Reading a nanobody interface on the TnsA endonuclease C-terminal domain

The target is the TnsA endonuclease C-terminal domain-containing protein from Clostridium, of which this sequence may be one domain. The binder, a nanobody, covers a mostly helical surface where greasy and aromatic side chains sit among many charged ones, with loops at the edges. No laboratory measurement supports anything below: the structures and the outcomes alike are computed.

Target sequence: MYDIDYFQEIDNFDLKDLVYEFVRRIIDDERSVRKISLEFDNDMGLEKGSGLSIFKYLLINKIIEIDITEKIDVNKHIPIVSIQKEKIEKVEAI
Starting nanobody sequence: DVQLVESGGGLVQPGGSLRLSCAASESTDDDGILAWYRQGPGEQRELVAVISYTGRMSYADSVKGRFTISRDNAKNMVYLLMSNLRPEDTAVYYCNRYKTDPWGQGTQVTVSS

Predicted complex (target, then binder):
């Protein structure tokens, strides 16, 4: 579990809610992870880079899975192979 | 692209109550933040209430204590219970994903004596 310096708390939303919202955005969008992350940071009032940190967190903790036969490039759309939603429920509040 | 369908609006007297409903027609994986907005005559659209997937809620100061947002994840529904309505609550009410486009048709709420 990465520590709290990846995320800034916003009004009424904790890390778990931010993770749910980020996952929803990457599922619904064909744009690059970088573009989605920049919009997410702006919309949620977070420091630049917060969305990308959540993306890395999701991969490292195996909450999402992608095709490991390709290099990860956040400047591209990255198809999500599977999502372990039950793992999001175990994300600890800061 | 995807639109949420609002319903439950109508004409009500001051002090009355209404419950608005929103059918989220997103994919089966829509676990994001949902919100109610409103736009009164000649006004800009404003955020009224927000609910996260885990059930955390936030309200505009003008409706705190009078409005309650809720969600039923099993039915894929979001609700706005409006109580003690005032003439200034007259508006078209919209349900949408937090800070996203596009917008649906909305549902008209008119509070008039």
């Amino acid at each position: 579990m990465y520590d709290i310096d990846y995320f800034q708390e916003i009004d009424n939303f904790d890390l778990k809610d931010l993770v749910y919202e980020f996952v929803r955005r990457i599922i619904d969008d064909e744009r690059s992870v970088r573009k989605i992350s920049l919009e997410f940071d702006n919309d949620m009032g977070l420091e630049k880079g917060s969305g990308l940190s959540i993306f890395k967190y999701l991969l490292i903790n195996k909450i999402i899975e992608i095709d490991i036969t390709e290099k990860i490039d956040v400047n591209k759309h990255i198809p999500i192979v599977s999502i372990q939603k039950e793992k999001i429920e175990k994300v600890e509040a800061i | 692209d995807v639109q949420l369908v609002e319903s439950g609006g109508g004409l009500v007297q001051p002090g009355g109550s209404l419950r608005l409903s929103c059918a989220a027609s997103e994919s089966t994986d829509d676990d994001g933040i949902l919100a109610w907005y409103r736009q009164g005559p000649g006004e800009q659209r404003e955020l009224v209430a927000v609910i996260s997937y885990t059930g955390r809620m936030s309200y505009a100061d003008s409706v705190k204590g009078r409005f309650t947002i809720s969600r039923d994840n099993a039915k894929n529904m979001v609700y706005l219970l409006m109580s003690n309505l005032r003439p200034e609550d007259t508006a078209v009410y919209y349900c949408n994903r937090y800070k996203t486009d596009p917008w649906g048709q909305g549902t008209q709420v008119t509070v008039s004596s």

Numbering runs sequentially along each chain. In the starting model, the binder's CDR1 places Asp29 and Asp31 in salt bridges with the target's Lys85, and Ile33 against the target's Phe13, Glu21 and Met44. CDR2 reaches the target's Phe13 and Asp17 through Ser52, and Asn12 through Arg56. In CDR3, Arg97 pairs with the target's Asp28, while Tyr98 meets Met44 and Lys99 meets Asp43. Each trial below alters two binder residues of the parent sequence, the best design so far.

Trial 1. The substitutions are Asp31 to Gly in CDR1 and Arg56 to Lys in CDR2. Computed binding goes up, and both become part of the parent sequence. Gly31 gives up the salt bridge with the target's Lys85 and most of the contact with Tyr20. Arg56 had hydrogen-bonded to the backbone of the target's Asn12; Lys56 instead forms salt bridges with Asp14 and Asp17 and touches Phe13. Those new charge pairs may explain the gain, though the trial does not separate the two changes.

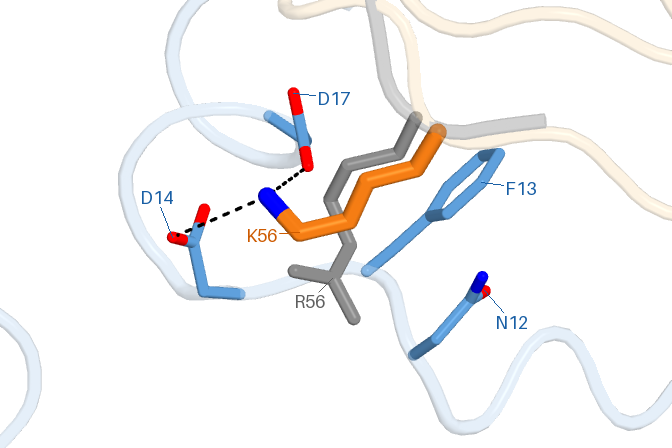
Arg56 to Lys, with the old side chain gray, the new one orange, and the target's Asn12, Phe13, Asp14 and Asp17 blue. Here and below, any dashes link polar atoms that lie close in one sampled model; some don't hold up in repeat predictions, and the text doesn't count them.

Trial 2. Ile33 to Arg in CDR1 is combined with Ser52 to Ile in CDR2. The pair is predicted to weaken binding greatly, so the parent sequence stands. Ile33 had nestled against the target's Phe13, Glu21 and Met44, with a backbone hydrogen bond to Glu21, and Ser52 had hydrogen-bonded to Asp17. The variant has no dependable predicted placement, so its contacts cannot be read. A long, charged Arg probably suits Ile33's greasy surroundings poorly.

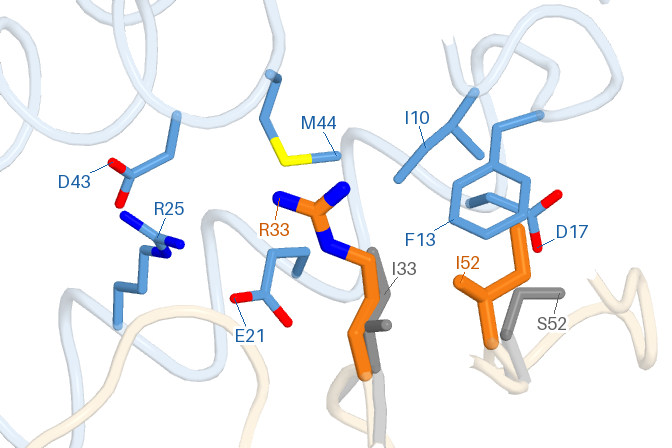
Ile33 to Arg and Ser52 to Ile, laid onto the earlier pose near the target's Phe13, Asp17, Glu21 and Met44.

Trial 3. Here Gly32 becomes Ile in CDR1 and Lys56 becomes Ala in CDR2. Computed binding goes down, and neither is kept. Ile32 finds no lasting contact with the target. Ala56 only grazes Asn12, where Lys56 had paired with the target's Asp14 and Asp17. The binder also shifts, and Tyr53 gains a backbone hydrogen bond to Asp17. The likeliest cost is the lost positive charge at position 56, but Ile32 may contribute.

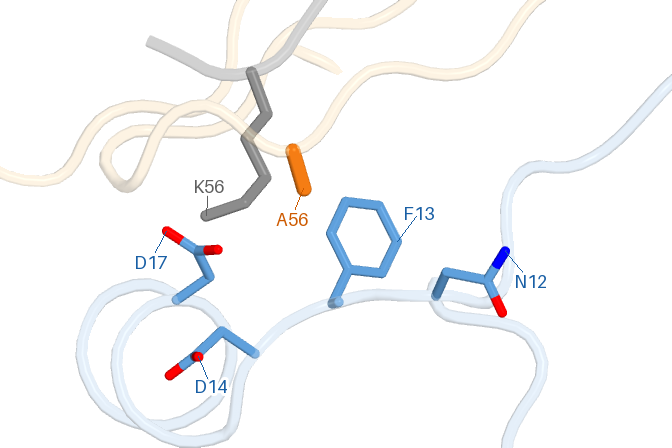
Lys56 to Ala beside the target's Asn12, Phe13, Asp14 and Asp17.

Trial 4. The substitutions are Tyr59 to Phe in CDR2 and Arg97 to Leu in CDR3. Together they are predicted to weaken binding, and the parent sequence is unchanged. Residue 59 touches the target's Tyr6 only lightly before and after. Leu97 still lies against the target's Arg24 but, being uncharged, cannot keep the salt bridge with Asp28. That loss may outweigh the new hydrogen bonds from Tyr53 and Thr54.

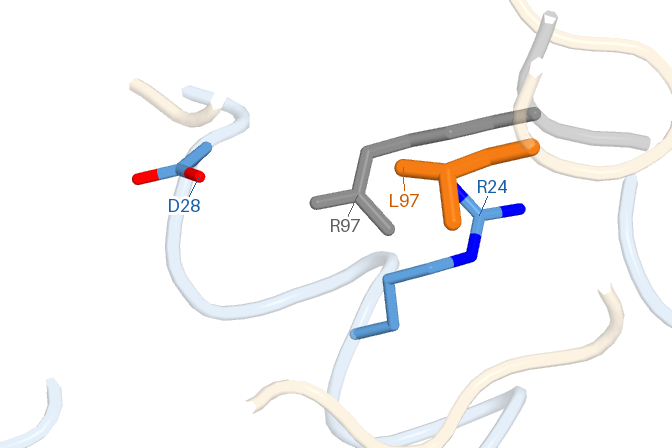
Arg97 to Leu beside the target's Arg24 and Asp28.

Trial 5. Asp29 to Tyr in CDR1 is tried with Val50 to Met in CDR2. Computed binding rises, and both substitutions are carried forward. Asp29 had offered only a backbone hydrogen bond to the target's Lys85; Tyr29 spreads over Tyr20, Val23, Arg24, Ile27 and Lys85. Met50 reaches Ile10, whereas Val50 made slight contact with Phe13. Larger, greasier side chains plausibly help here, but the trial cannot apportion the gain.

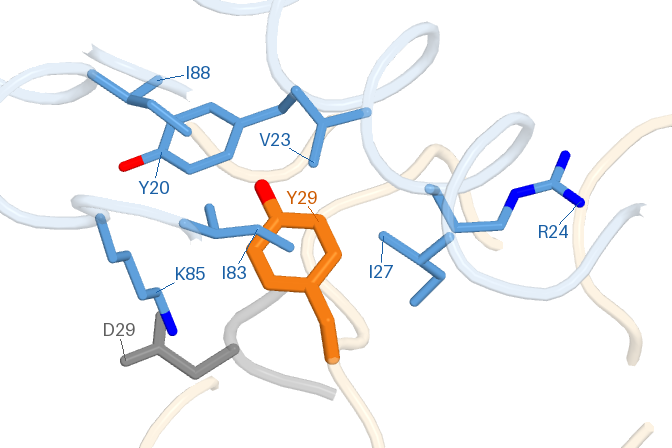
Asp29 to Tyr, the old binder laid onto the new pose, near the target's Tyr20, Val23, Arg24, Ile27 and Lys85.

Trial 6. This trial joins Ile33 to Lys in CDR1 with Ser58 to Asn in CDR2. Predicted binding falls steeply, and both are dropped. No reliable placement emerges, so the new contacts are unknown. In the parent sequence, Ile33 sits against the target's Phe13, Glu21 and Met44, and Ser58 against Glu9. As with Arg, a charged side chain at position 33 is probably a poor match for Phe13 and Met44.

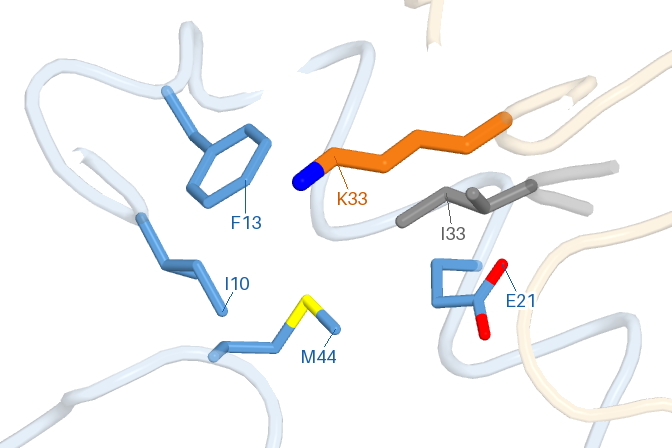
Ile33 to Lys near the target's Ile10, Phe13, Glu21 and Met44.

Trial 7. Two tryptophans enter, Tyr29 to Trp in CDR1 and Ser52 to Trp in CDR2. The result is weaker computed binding, and the parent sequence stays. Trp29 keeps most of Tyr29's contacts, exchanging the target's Arg24 for Ile88. Trp52 touches Asp17 and Leu18 but loses Phe13 and the hydrogen bond to Asp17. Ile33 and Lys56 also lose Phe13, and Met50 loses Ile10. The bulk of Trp52 may be displacing its neighbors.

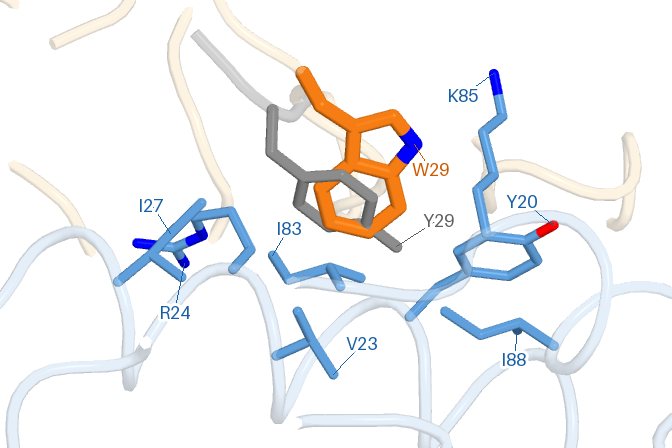
Tyr29 to Trp near the target's Tyr20, Val23, Arg24, Ile27, Lys85 and Ile88.

Trial 8. The substitutions are Thr28 to Ser in CDR1 and Ser58 to His in CDR2. Computed binding is essentially unchanged, and neither is adopted. Ser28 makes a glancing contact with the target's Lys85, where Thr28 had nothing steady. His58 leaves Glu9 for light touches on Ile10 and Asp11. Such modest exchanges are consistent with a flat result.

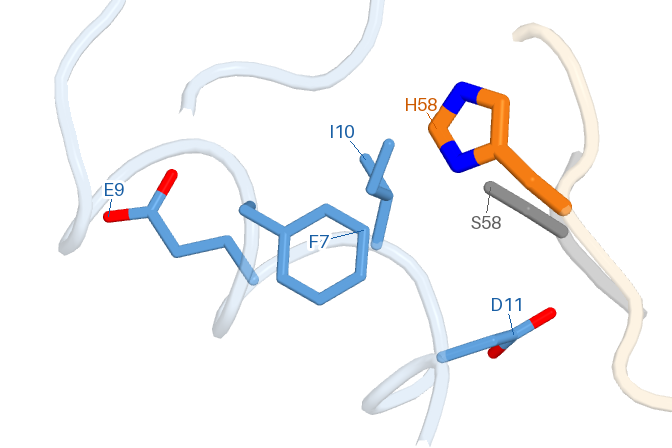
Ser58 to His near the target's Phe7, Glu9, Ile10 and Asp11.

Trial 9. Gly31 returns to Asp in CDR1, and Ser58 becomes Leu in CDR2. The pair is predicted to strengthen binding, and both join the parent sequence. Asp31 regains its contact with the target's Tyr20 and its salt bridge with Lys85, while Tyr29 gives up several contacts nearby. Leu58 extends Ser58's contact with Glu9 to Phe7, Ile10 and Phe13. Leu's greasy side chain suits those neighbors, though the restored charge pair may matter too.

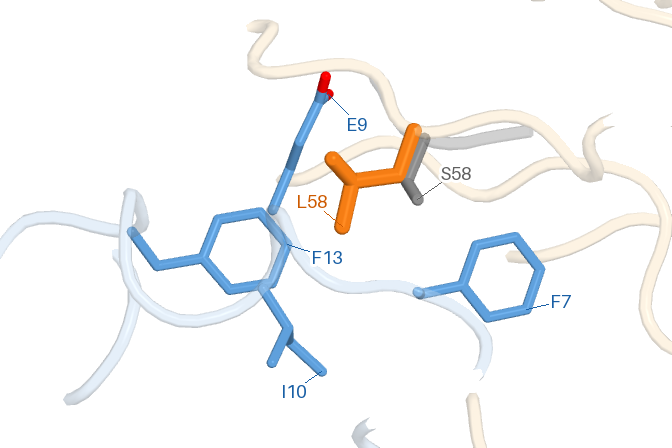
Ser58 to Leu among the target's Phe7, Glu9, Ile10 and Phe13.

Trial 10. Ile33 to Tyr in CDR1 comes with Ser52 to Met in CDR2. Computed binding drops sharply, and the parent sequence is retained. The prediction settles on no trustworthy pose, so what Tyr33 and Met52 would touch remains unknown. Ile33 had faced the target's Phe13, Glu21 and Met44; the larger Tyr may not fit in its place.

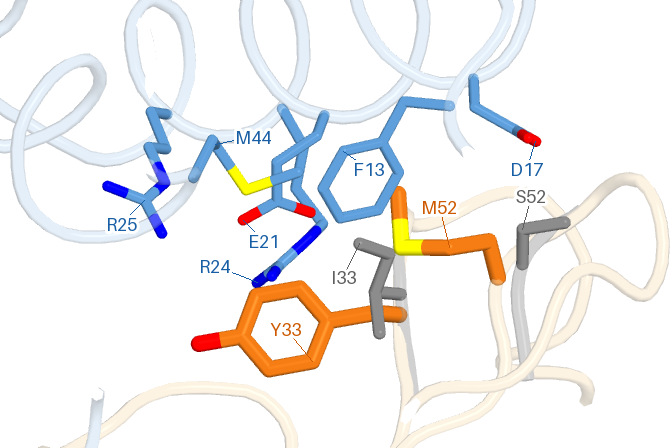
Ile33 to Tyr and Ser52 to Met near the target's Phe13, Asp17, Glu21 and Met44.

Trial 11. Ile33 to Tyr is tried again, now with Tyr98 to Asn in CDR3. The combination is predicted to weaken binding severely, and it is set aside. Tyr98 had contacted the target's Ile10, Asp43 and Met44, with hydrogen bonds to Arg24 and to the backbone of Asp43. Again no firm placement results. Asn lacks Tyr98's aromatic ring, but Tyr33 could equally be responsible.

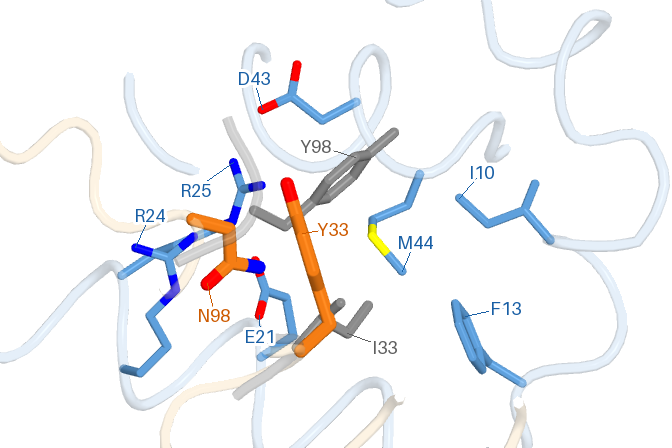
Tyr98 to Asn and Ile33 to Tyr, laid onto the earlier pose near the target's Ile10, Phe13, Glu21, Asp43 and Met44.

Trial 12. Both substitutions fall in CDR1: Thr28 to Ile and Asp31 to Ser. Computed binding holds steady, and the parent sequence is kept. Ser31 still meets the target's Tyr20 but loses the salt bridge with Lys85. Ile28 settles against both Tyr20 and Lys85, where Thr28 made only light contacts. The added greasy contact may offset the missing charge pair.

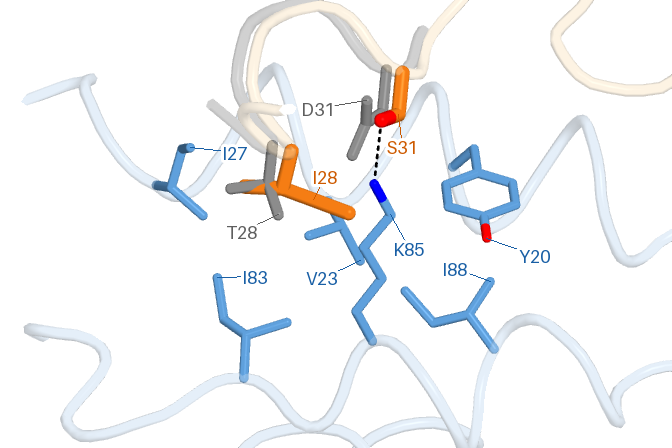
Thr28 to Ile and Asp31 to Ser near the target's Tyr20, Ile27, Ile83 and Lys85.

Trial 13. In CDR2, Ser52 becomes Gly and Leu58 becomes Met. The prediction barely moves, and neither is carried forward. Gly52 loses the hydrogen bond to the target's Asp17 and keeps only faint contact there and with Phe13. Met58 trades Phe7, Glu9 and Ile10 for Asn12 while holding Phe13. Met, like Leu, is greasy, which may help preserve binding in the model.

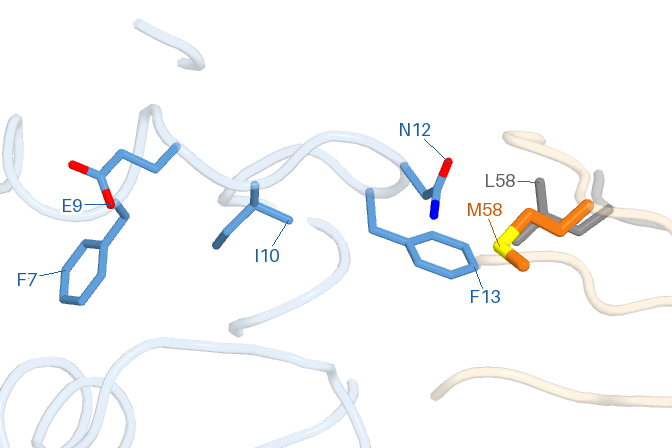
Leu58 to Met among the target's Phe7, Glu9, Ile10, Asn12 and Phe13.

Trial 14. Asp31 to Trp in CDR1 is paired with Tyr59 to Asp in CDR2. Computed binding declines, leaving the parent sequence in place. Trp31 covers the target's Tyr20, Val23, Ile83, Lys85 and Ile88 but has no salt bridge to offer. The pose shifts, and Tyr98 loses its backbone hydrogen bond to Arg24. The wider contact at position 31 does not explain the decline; one possible cost is Asp59's negative charge near the target's Glu9.

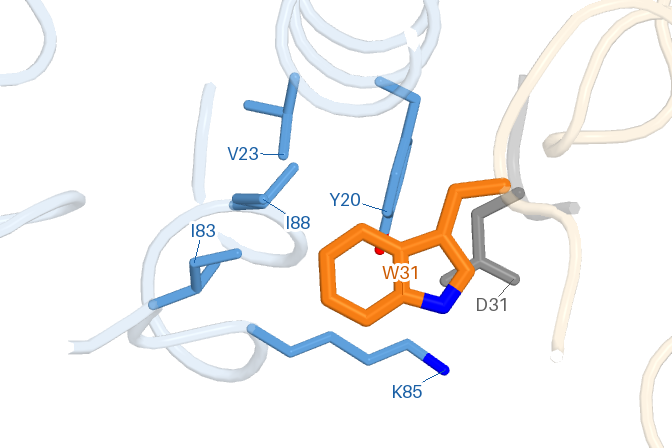
Asp31 to Trp near the target's Tyr20, Val23, Ile83, Lys85 and Ile88.

Trial 15. The substitutions are Asp31 to Met in CDR1 and Tyr98 to Gln in CDR3. They are predicted to weaken binding by a wide margin, and both are rejected. Met31 touches the target's Tyr20, Val23 and Lys85 without a salt bridge. Gln98 meets only Phe7, losing Ile10, Asp43, Met44 and both hydrogen bonds, and the pose shifts. The missing aromatic ring at position 98 is a plausible cause, though not an isolated one.

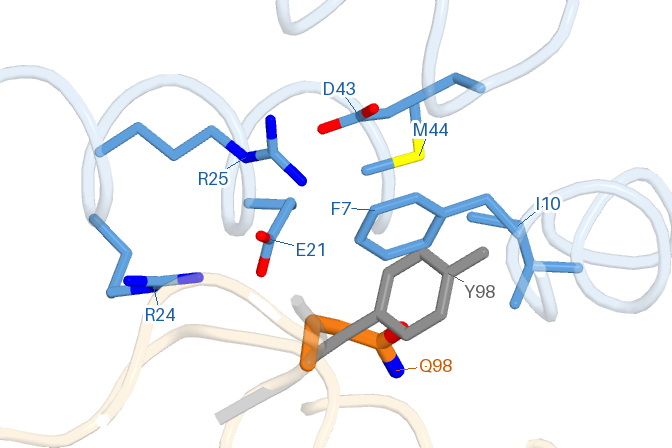
Tyr98 to Gln near the target's Phe7, Ile10, Arg24, Asp43 and Met44.

Trial 16. Tyr59 to Gly in CDR2 joins Thr100 to Asn in CDR3. Computed binding falls heavily, and the parent sequence remains. Residue 59 makes only slight contact with the target's Phe7 in either form. Thr100 had hydrogen-bonded to Arg24, whereas Asn100 finds no lasting partner. The binder's Arg97 now lies against Arg24, and this meeting of like charges may add to the cost.

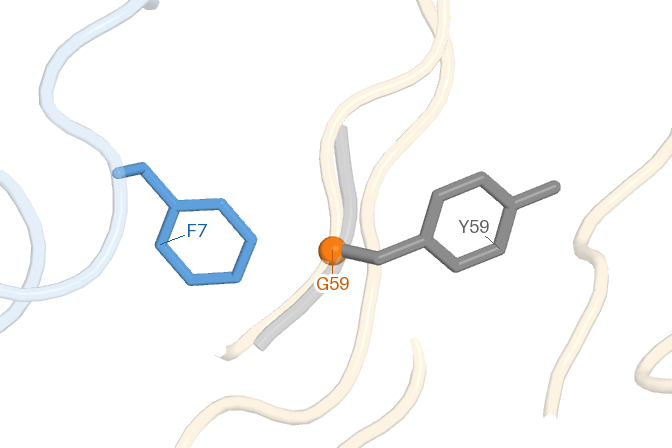
Tyr59 to Gly near the target's Phe7.

Trial 17. Two neighbors in CDR1 change, Asp31 to Ser and Gly32 to Asp. The pair is predicted to weaken binding strongly, and neither is kept. Ser31 keeps the target's Tyr20 but not the salt bridge with Lys85. Ile33 loses its backbone hydrogen bond to Glu21. Asp32 puts a negative charge close to that acidic region, a likely drawback, although the loss at position 31 may share in it.

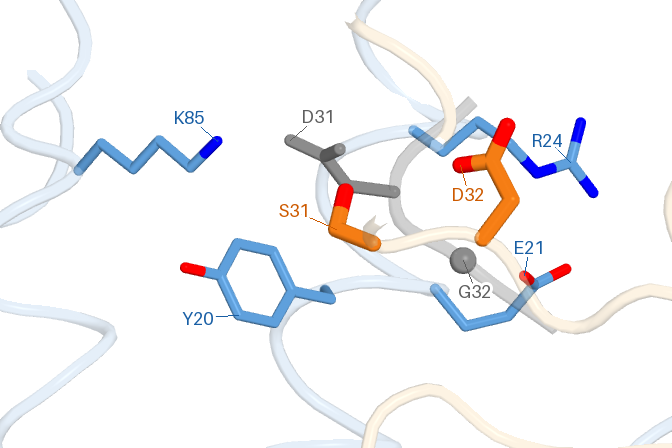
Asp31 to Ser and Gly32 to Asp near the target's Tyr20, Glu21, Arg24 and Lys85.

Trial 18. The substitutions are Ile33 to Thr in CDR1 and Lys99 to Tyr in CDR3. Computed binding plunges, and the parent sequence is unchanged. Lys99 had formed a salt bridge with the target's Asp43 and a hydrogen bond to the backbone of Tyr2. No dependable pose is found for the variant. Tyr99 lacks the positive charge that paired with Asp43, while Thr33 is smaller and more polar than Ile; either could matter.

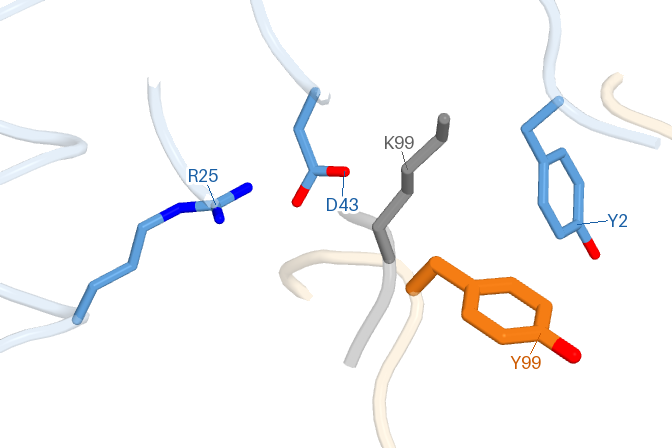
Lys99 to Tyr, laid onto the earlier pose near the target's Tyr2, Arg25 and Asp43.

The best design is therefore the parent sequence left by trial 9. It differs from the start by Tyr29, Met50, Lys56 and Leu58, with Asp31 restored, and its predicted binding is far stronger than the starting design's.

Final nanobody sequence: DVQLVESGGGLVQPGGSLRLSCAASESTYDDGILAWYRQGPGEQRELVAMISYTGKMLYADSVKGRFTISRDNAKNMVYLLMSNLRPEDTAVYYCNRYKTDPWGQGTQVTVSS

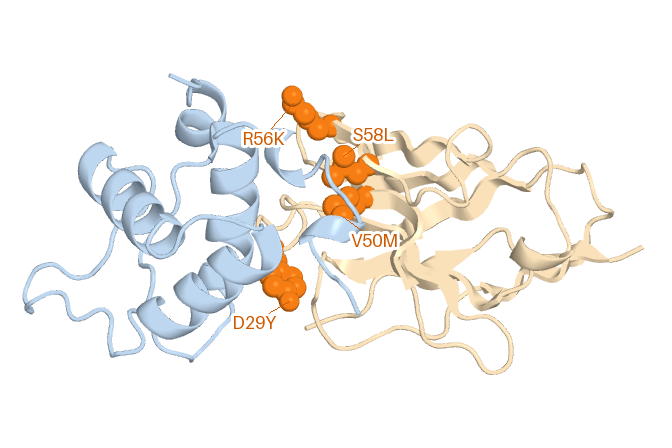
The whole final complex, target pale blue and binder pale orange, with the side chains that differ from the start as orange spheres.

What this target wants from a binder, as far as the predictions show, is a greasy center framed by well-placed charges. They favor Ile at position 33, against the target's Phe13 and Met44: Arg, Lys, Tyr and Thr all coincide with large losses, though always beside a second substitution. Around it, Met50 and Leu58 suit Phe7, Ile10 and Phe13, and Met appears tolerable at position 58. Tyr29 arrived with a gain, shared with Met50.

In CDR3, the predictions favor an aromatic Tyr98 beside Ile10 and Met44, Lys99 facing Asp43, and Thr100 bonded to Arg24, although no trial tests any of them alone. Lys56 suits the stretch near Asp14 and Asp17 better than Ala appears to. Asp31 can pair with Lys85, but that bridge is not clearly essential, since Gly and Ser there each appeared once without a net loss. Position 52 seems to tolerate a small residue, even without its hydrogen bond.

The patterns to avoid are polar or charged replacements at position 33, bulk at position 52, and side chains added at Gly32, each with the caution that paired substitutions blur the cause. More contact is not enough by itself, as Trp31 shows.